Q: A phenylalanine sits among the strands of this site on a Pseudomonas single-stranded DNA-binding protein, and an antibody Fv is modelled against it.

Target: MELKVEVEGIKKSGVSKSNTPYFILACYVVLPGVKHPQACDLFSDKALNPGTYDVPAAFSIKENRPHFELKLSEAKGSKIGQAA

Starting Fv: VH: EVQLVESGPALVKPTQTLTLTCSFSGFSFSDSGVLVSWIRQPPGKALEWLALIIDADDDAYITYSSSLKTRLTISKDTSKSQVVLTMTNMDPVDTATYYCARGEIDTDSSGFYFDLWGRGTLVTVSS VL: QPVLTQPPSASGTPGQRVTISCSGSSSNFGDYSVSWYQQVPGTAPKLLIYGNNKRPSGVPDRFSGSKSATSASLAISGLQSEDEADYYCAAEEASGSLYAVFGGGTKLTVL

A model of the two together, with the target as the first chain:
């Protein structure tokens, strides 16, 4: 299953304790059956340029509730929207 | 000395809103890779993660336990080195020791962890 | 109820090696990072292991962690009486969103 994610920009960037980068991305997620994209901050180990991406989503159970995990490392977008 | 101290009421009546403050020193909330989290533990029971917050300058990155999200609000005051947790509609089952913890992001393992804990504050919810 | 399953208790004698398991029921468990915490009764938890198998400074090397696609394990070698405590695993997600969940805890008795 893939969800459409619209990346607006980087809200925060930093370097983890292990000297690897992390990013908090300001995004909108397009949910099936919901008329408008939903605002959502996403955590990533990669910088994604502003743009629209198709992002694989995995279903799981967290705290005995359904959860969708967005696999941002596998995001695919237009050449303008792809991460560096 | 690096530490976190929880403060708030020891007794809360059912239906009231709980407000807890985490005051920390010896580190900056704005330091790269730092997060602050609330975890609770009912007497004799397991730890339960509630929420975390990462500083994003004038904004913040926040997540909540999915089962409690509708009752929780976490916020920061970076200038006071404080993080505040609010939990609405308290019930006797919410009686627990509430911990504030510092955490560190570890992107090498695609995770994070809680490396420093406050001593905790017991909150009893009773008529 | 917790997503992570730990045995409620474990025991050993001084000098022996004890392992404590932490099982996830999700097919995504392999993607999570695991940390371990020690809690001596009446005190706050203390970090023992993070990132599945890393030890923070000040934690003795007789504590070690491991992880597979379906479970994680904490090993304590050279067991000492002061190791009598409760032990919690935690699973952390840091892909898209940051979430944590704790296991139910294991009470370790040193005989």

How are mutations judged?

A: Structures and outcomes alike are computed, with nothing measured in a lab. Numbering is sequential along each chain. Antibody residues are marked heavy or light, and unmarked ones, like that phenylalanine, F43, belong to the target.

Q: Light Y32, in CDR-L1, only grazes K62 and E69. What does light Y32Q do?

A: It is predicted to be harmless. Glutamine still brushes K62, and the ring probably contributes little at this stage. The starting design remains the current lead.

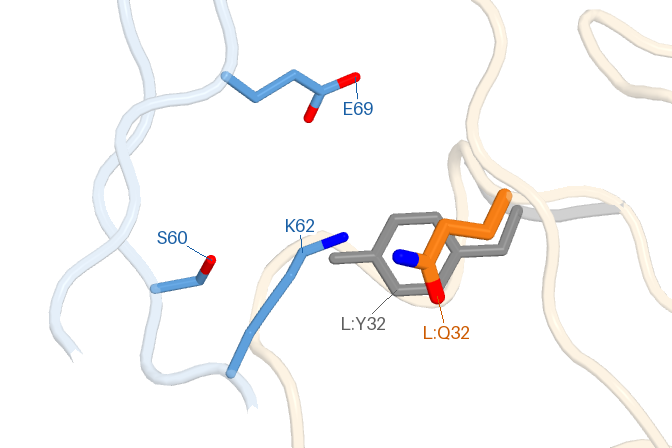
Light Y32Q near S60, K62 and E69, with the old side chain gray, the new one orange and target residues blue. Each close-up shows one of several predicted models, with close polar atoms joined by dashes; a bond that most other predictions lack is treated as absent in the text.

Q: Heavy S32 in CDR-H1 hydrogen-bonds to the V15 backbone, while light N28 in CDR-L1 skims A58, S60 and E69. What about heavy S32I/light N28K?

A: Predicted affinity decreases sharply, and the pair is dropped. The complex cannot be placed reliably, so there are no new contacts to read. Isoleucine lacks serine's hydroxyl, but either mutation could be responsible.

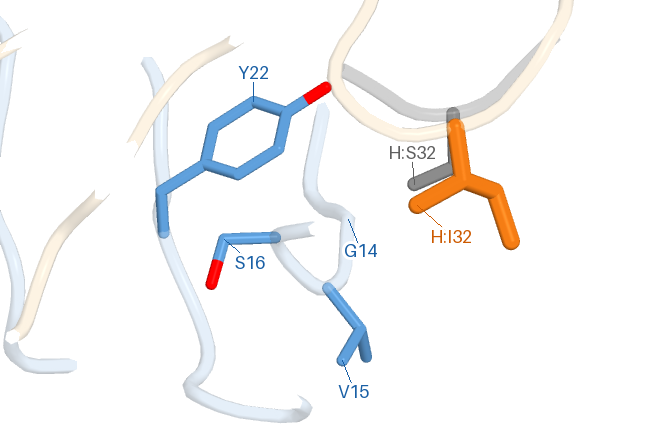
Heavy S32I beside G14, V15, S16 and Y22.

Q: Heavy I105 in CDR-H3 rests on Y22 and F43 and shares a backbone hydrogen bond with K17. Light E93 in CDR-L3 forms a salt bridge with K62 but lies against E69. How does heavy I105L/light E93Y fare?

A: It is predicted to improve binding and becomes the current lead. Leucine keeps isoleucine's contacts. Tyrosine gives up the salt bridge, lies against E69 and hydrogen-bonds to the L70 backbone. Relief of repulsion between the glutamates is a plausible reason, though neither mutation is tested alone.

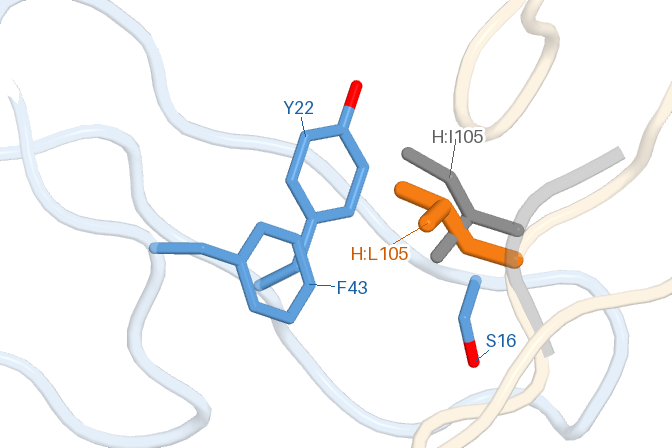
Heavy I105L with S16, Y22 and F43.

Q: Heavy G33 in CDR-H1 bonds through its backbone to Y22, and heavy A60 in CDR-H2 just reaches D41. What happens with heavy G33N/A60G?

A: Predicted affinity holds steady, so the current lead stays. Asparagine settles against S16 and K17, and glycine brushes K11. Heavy D57 and D59 lose their salt bridges to K12 and K11, so gains and losses may cancel.

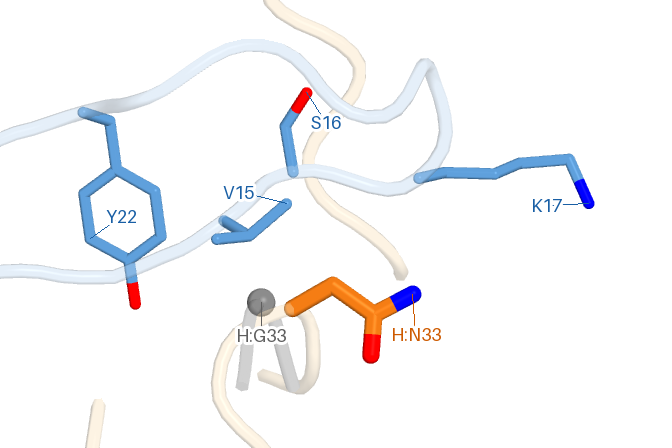
Heavy G33N among V15, S16, K17 and Y22.

Q: Heavy T107 in CDR-H3 hydrogen-bonds to S16 and T20 and touches F43, as light L98 in CDR-L3 also does. And heavy T107L/light L98V?

A: This design is expected to hurt a great deal and is discarded. Leucine contacts S16, T20, Y22 and F43 without hydrogen bonds, and valine still reaches F43. Losing threonine's hydroxyl is a likely cost, although the shorter light side chain may share the blame.

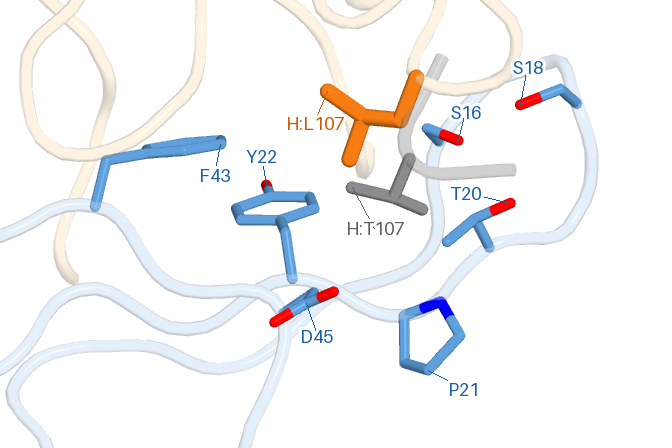
Heavy T107L amid S16, S18, T20, P21, Y22, F43 and D45.

Q: Heavy Y113 in CDR-H3 grazes K17, and light D31 in CDR-L1 has a salt bridge to K71. What comes of heavy Y113F/light D31N?

A: The pair is predicted to be harmless, but is not kept. Phenylalanine sits more firmly on K17, while neutral asparagine only skims K71. Either the salt bridge matters little or the closer ring makes up for it.

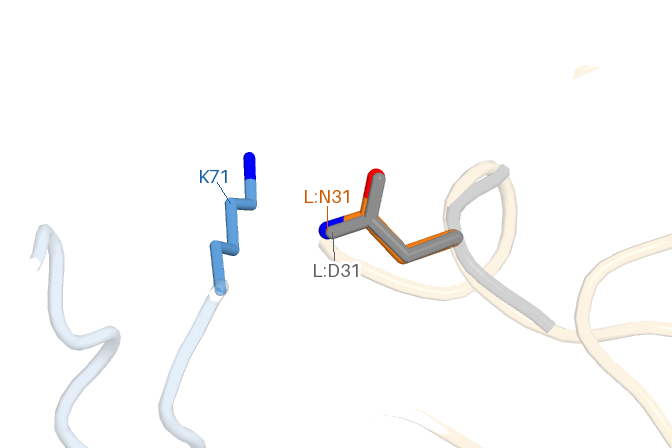
Light D31N beside K71.

Q: Light S97 in CDR-L3 has no lasting contact with the target. What does light S97R do?

A: Predicted affinity increases, making this the current lead. Arginine has no lasting contact either. Elsewhere, heavy Y61 gains F43 and light Y93 gains L70, while light A94 eases off F43. The effect may be indirect, and the contacts do not really explain it.

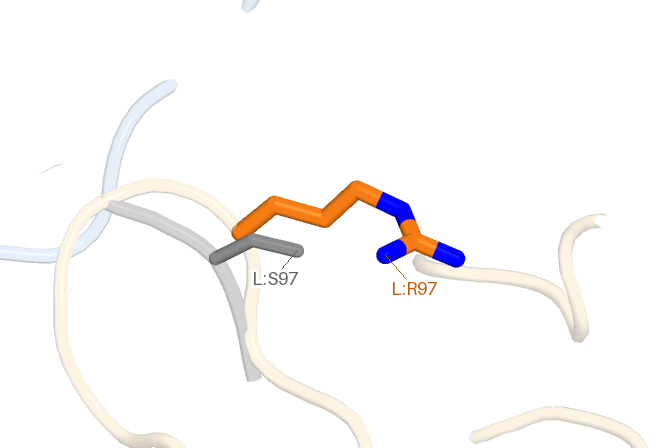
Light S97R, with no target residue close enough to be drawn.

Q: Light S95, in the same loop, hydrogen-bonds to the backbone of L70 and L72. How about light S95G?

A: No real change in binding is predicted, and serine stays. Glycine bonds to L72 through its own backbone, which may compensate for the missing hydroxyl.

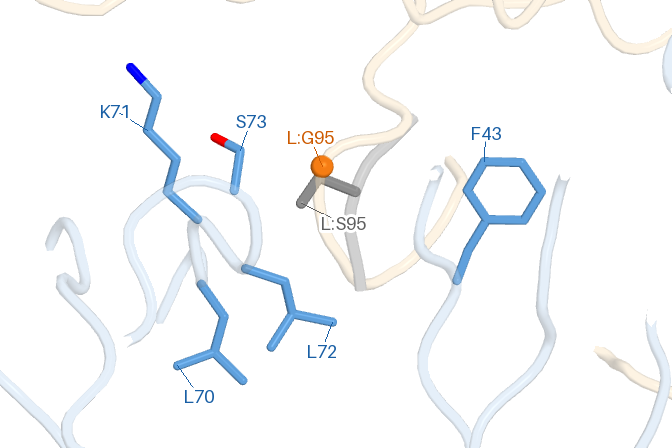
Light S95G near F43, L70, K71, L72 and S73.

Q: Light Y93 lies against E69 and L70 and bonds to the L70 backbone. What is the outcome of light Y93R?

A: It is predicted to impair binding, so tyrosine is retained. Arginine keeps the hydrogen bond and touches E69, but forms no salt bridge and loses the close fit against L70. Heavy Y61 also slips off L42 and F43. An uncharged ring seems to suit this spot better than a flexible, charged side chain.

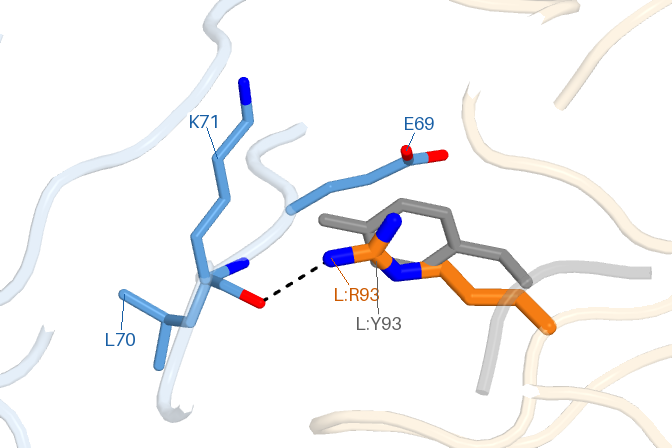
Light Y93R with E69, L70 and K71.

Q: Heavy Y113 still only grazes K17, and light A94 in CDR-L3 now just brushes F43. What about heavy Y113W/light A94G?

A: Together they are predicted to be helpful, and both enter the current lead. Tryptophan lies against K17, glycine stays marginal at F43, and heavy G33 gains a backbone bond to V15. A broad ring can cover a lysine's long side chain, though phenylalanine also reached K17 in a design with no predicted gain. Ring size or glycine's flexibility could be the difference.

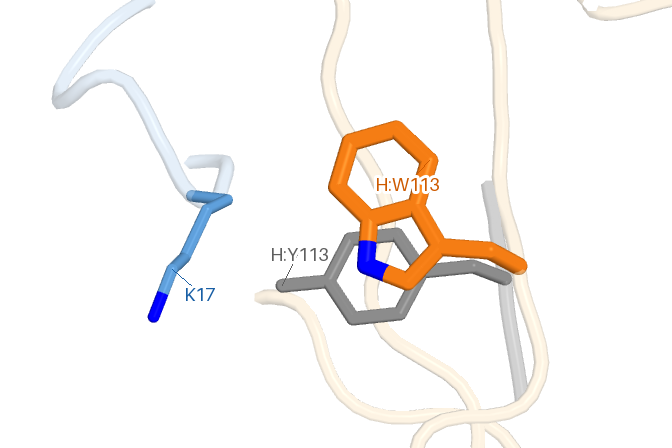
Heavy Y113W beside K17.

Q: Light G96 in CDR-L3 makes a backbone-to-backbone hydrogen bond with F43. What does light G96K bring?

A: A large decrease in predicted affinity, so glycine stays. Lysine keeps that bond and adds a salt bridge to E69, a hydrogen bond to the L70 backbone and contact with L72, while light D31 loses its bridge to K71. These contacts hardly explain so large a drop. The loop may need glycine's small size or backbone freedom.

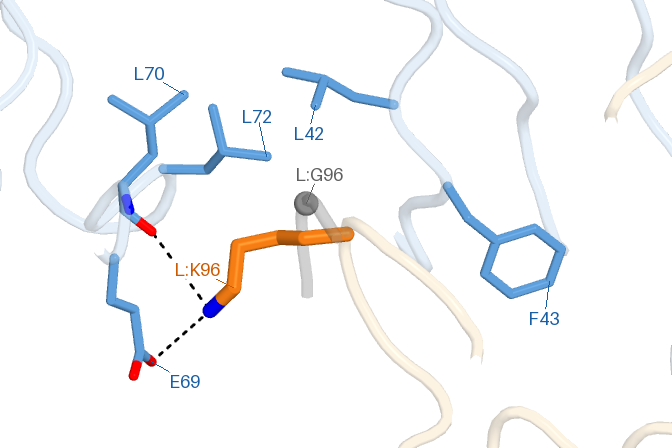
Light G96K among L42, F43, E69, L70 and L72.

Q: Heavy G33 now bonds through its backbone to both V15 and Y22. And heavy G33D?

A: It is predicted to be harmless and is not carried forward. Aspartate only grazes V15, and heavy D55 gains a backbone bond to K12 as heavy D57 loses its salt bridge there. As with asparagine, this edge seems able to rearrange.

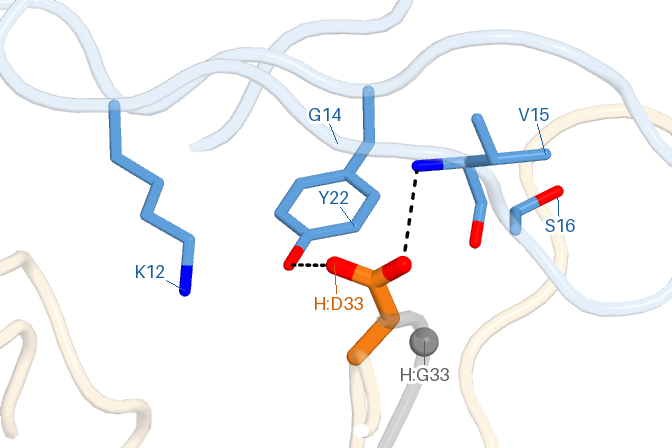
Heavy G33D near K12, G14, V15, S16 and Y22.

Q: Light N28 now hydrogen-bonds to E69. How does light N28R do?

A: Predicted affinity is about the same, leaving the current lead in place. Arginine bridges to E69 and touches A58, perhaps just trading one polar contact for another. Since a positive charge is tolerated here, heavy S32I looks the likelier culprit in its pairing with light N28K, though that is unproven.

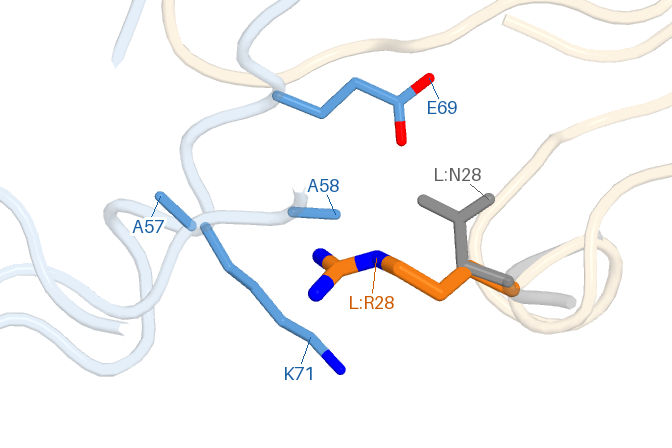
Light N28R with A57, A58, E69 and K71.

Q: Heavy Y61 in CDR-H2 covers I24, D41, L42 and F43. Heavy T107 bonds to S16, T20 and the P21 backbone and touches Y22, F43 and D45. What happens with heavy Y61F/T107M?

A: The pair is expected to hurt and is set aside. Phenylalanine keeps tyrosine's contacts. Methionine keeps the close fit and a backbone bond to S16, but loses the side-chain hydrogen bonds. That points toward threonine's hydroxyl without isolating it.

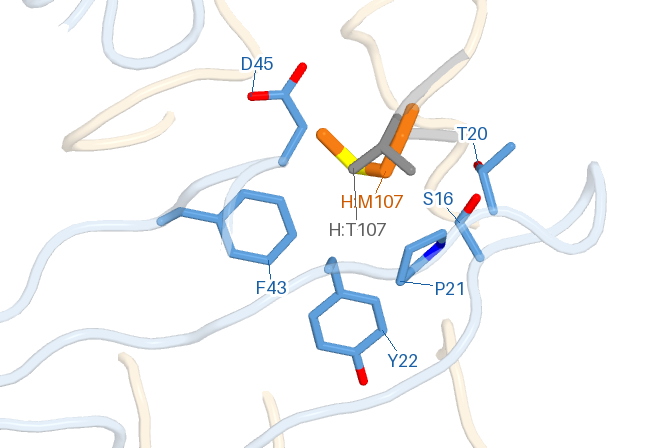
Heavy T107M amid S16, T20, P21, Y22, F43 and D45.

Q: With heavy T107 making those same bonds and light L98 resting on F43, what about heavy T107I/light L98I?

A: It is predicted to impair binding severely and is dropped. Light I98 still meets F43. Heavy I107 touches T20, Y22, F43 and D45 but makes no hydrogen bonds. Isoleucine is branched like threonine, so shape alone is probably not enough, though the light mutation may contribute.

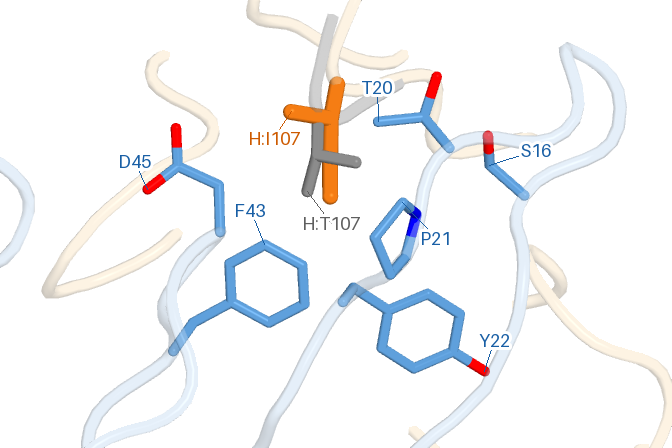
Heavy T107I surrounded by S16, T20, P21, Y22, F43 and D45.

Q: Which design is best overall?

A: The current lead, with heavy I105L/Y113W and light E93Y/A94G/S97R. It is predicted to bind far better than the start, with a confidently modelled interface.

Final Fv: VH: EVQLVESGPALVKPTQTLTLTCSFSGFSFSDSGVLVSWIRQPPGKALEWLALIIDADDDAYITYSSSLKTRLTISKDTSKSQVVLTMTNMDPVDTATYYCARGELDTDSSGFWFDLWGRGTLVTVSS VL: QPVLTQPPSASGTPGQRVTISCSGSSSNFGDYSVSWYQQVPGTAPKLLIYGNNKRPSGVPDRFSGSKSATSASLAISGLQSEDEADYYCAAEYGSGRLYAVFGGGTKLTVL

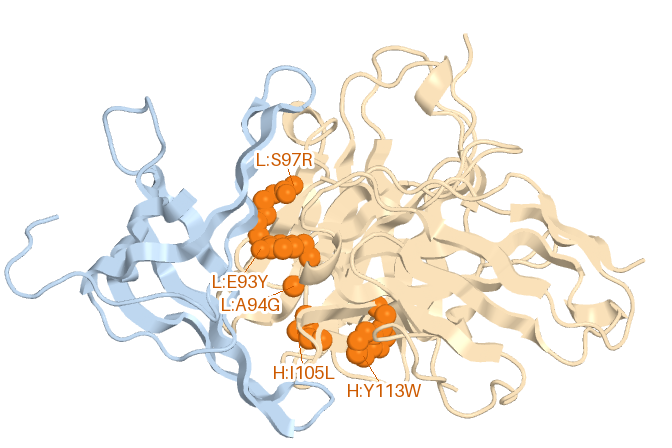
The whole final complex, with the target pale blue, the binder pale orange and side chains that differ from the start as orange spheres.

Q: What does this target want from a binder?

A: The predictions favor nonpolar and aromatic side chains around F43, supplied by heavy I54, Y61 and L105 and light L98, with light G96 bonding to its backbone. Beside S16 and T20 they favor a small hydrogen-bonding residue, heavy T107. They also favor an uncharged ring at light 93 against E69 and L70, arginine at light 97 for unclear reasons, and tryptophan at heavy 113 over K17 together with glycine at light 94.

Avoid lysine at light 96, charged residues at light 93 and the heavy S32I/light N28K pair. Nonpolar replacements for heavy T107 also look costly, though each comes with another mutation. Heavy 33 and light 32 and 95 appear more forgiving, and neither mutation that adds a salt bridge to E69 raises predicted affinity.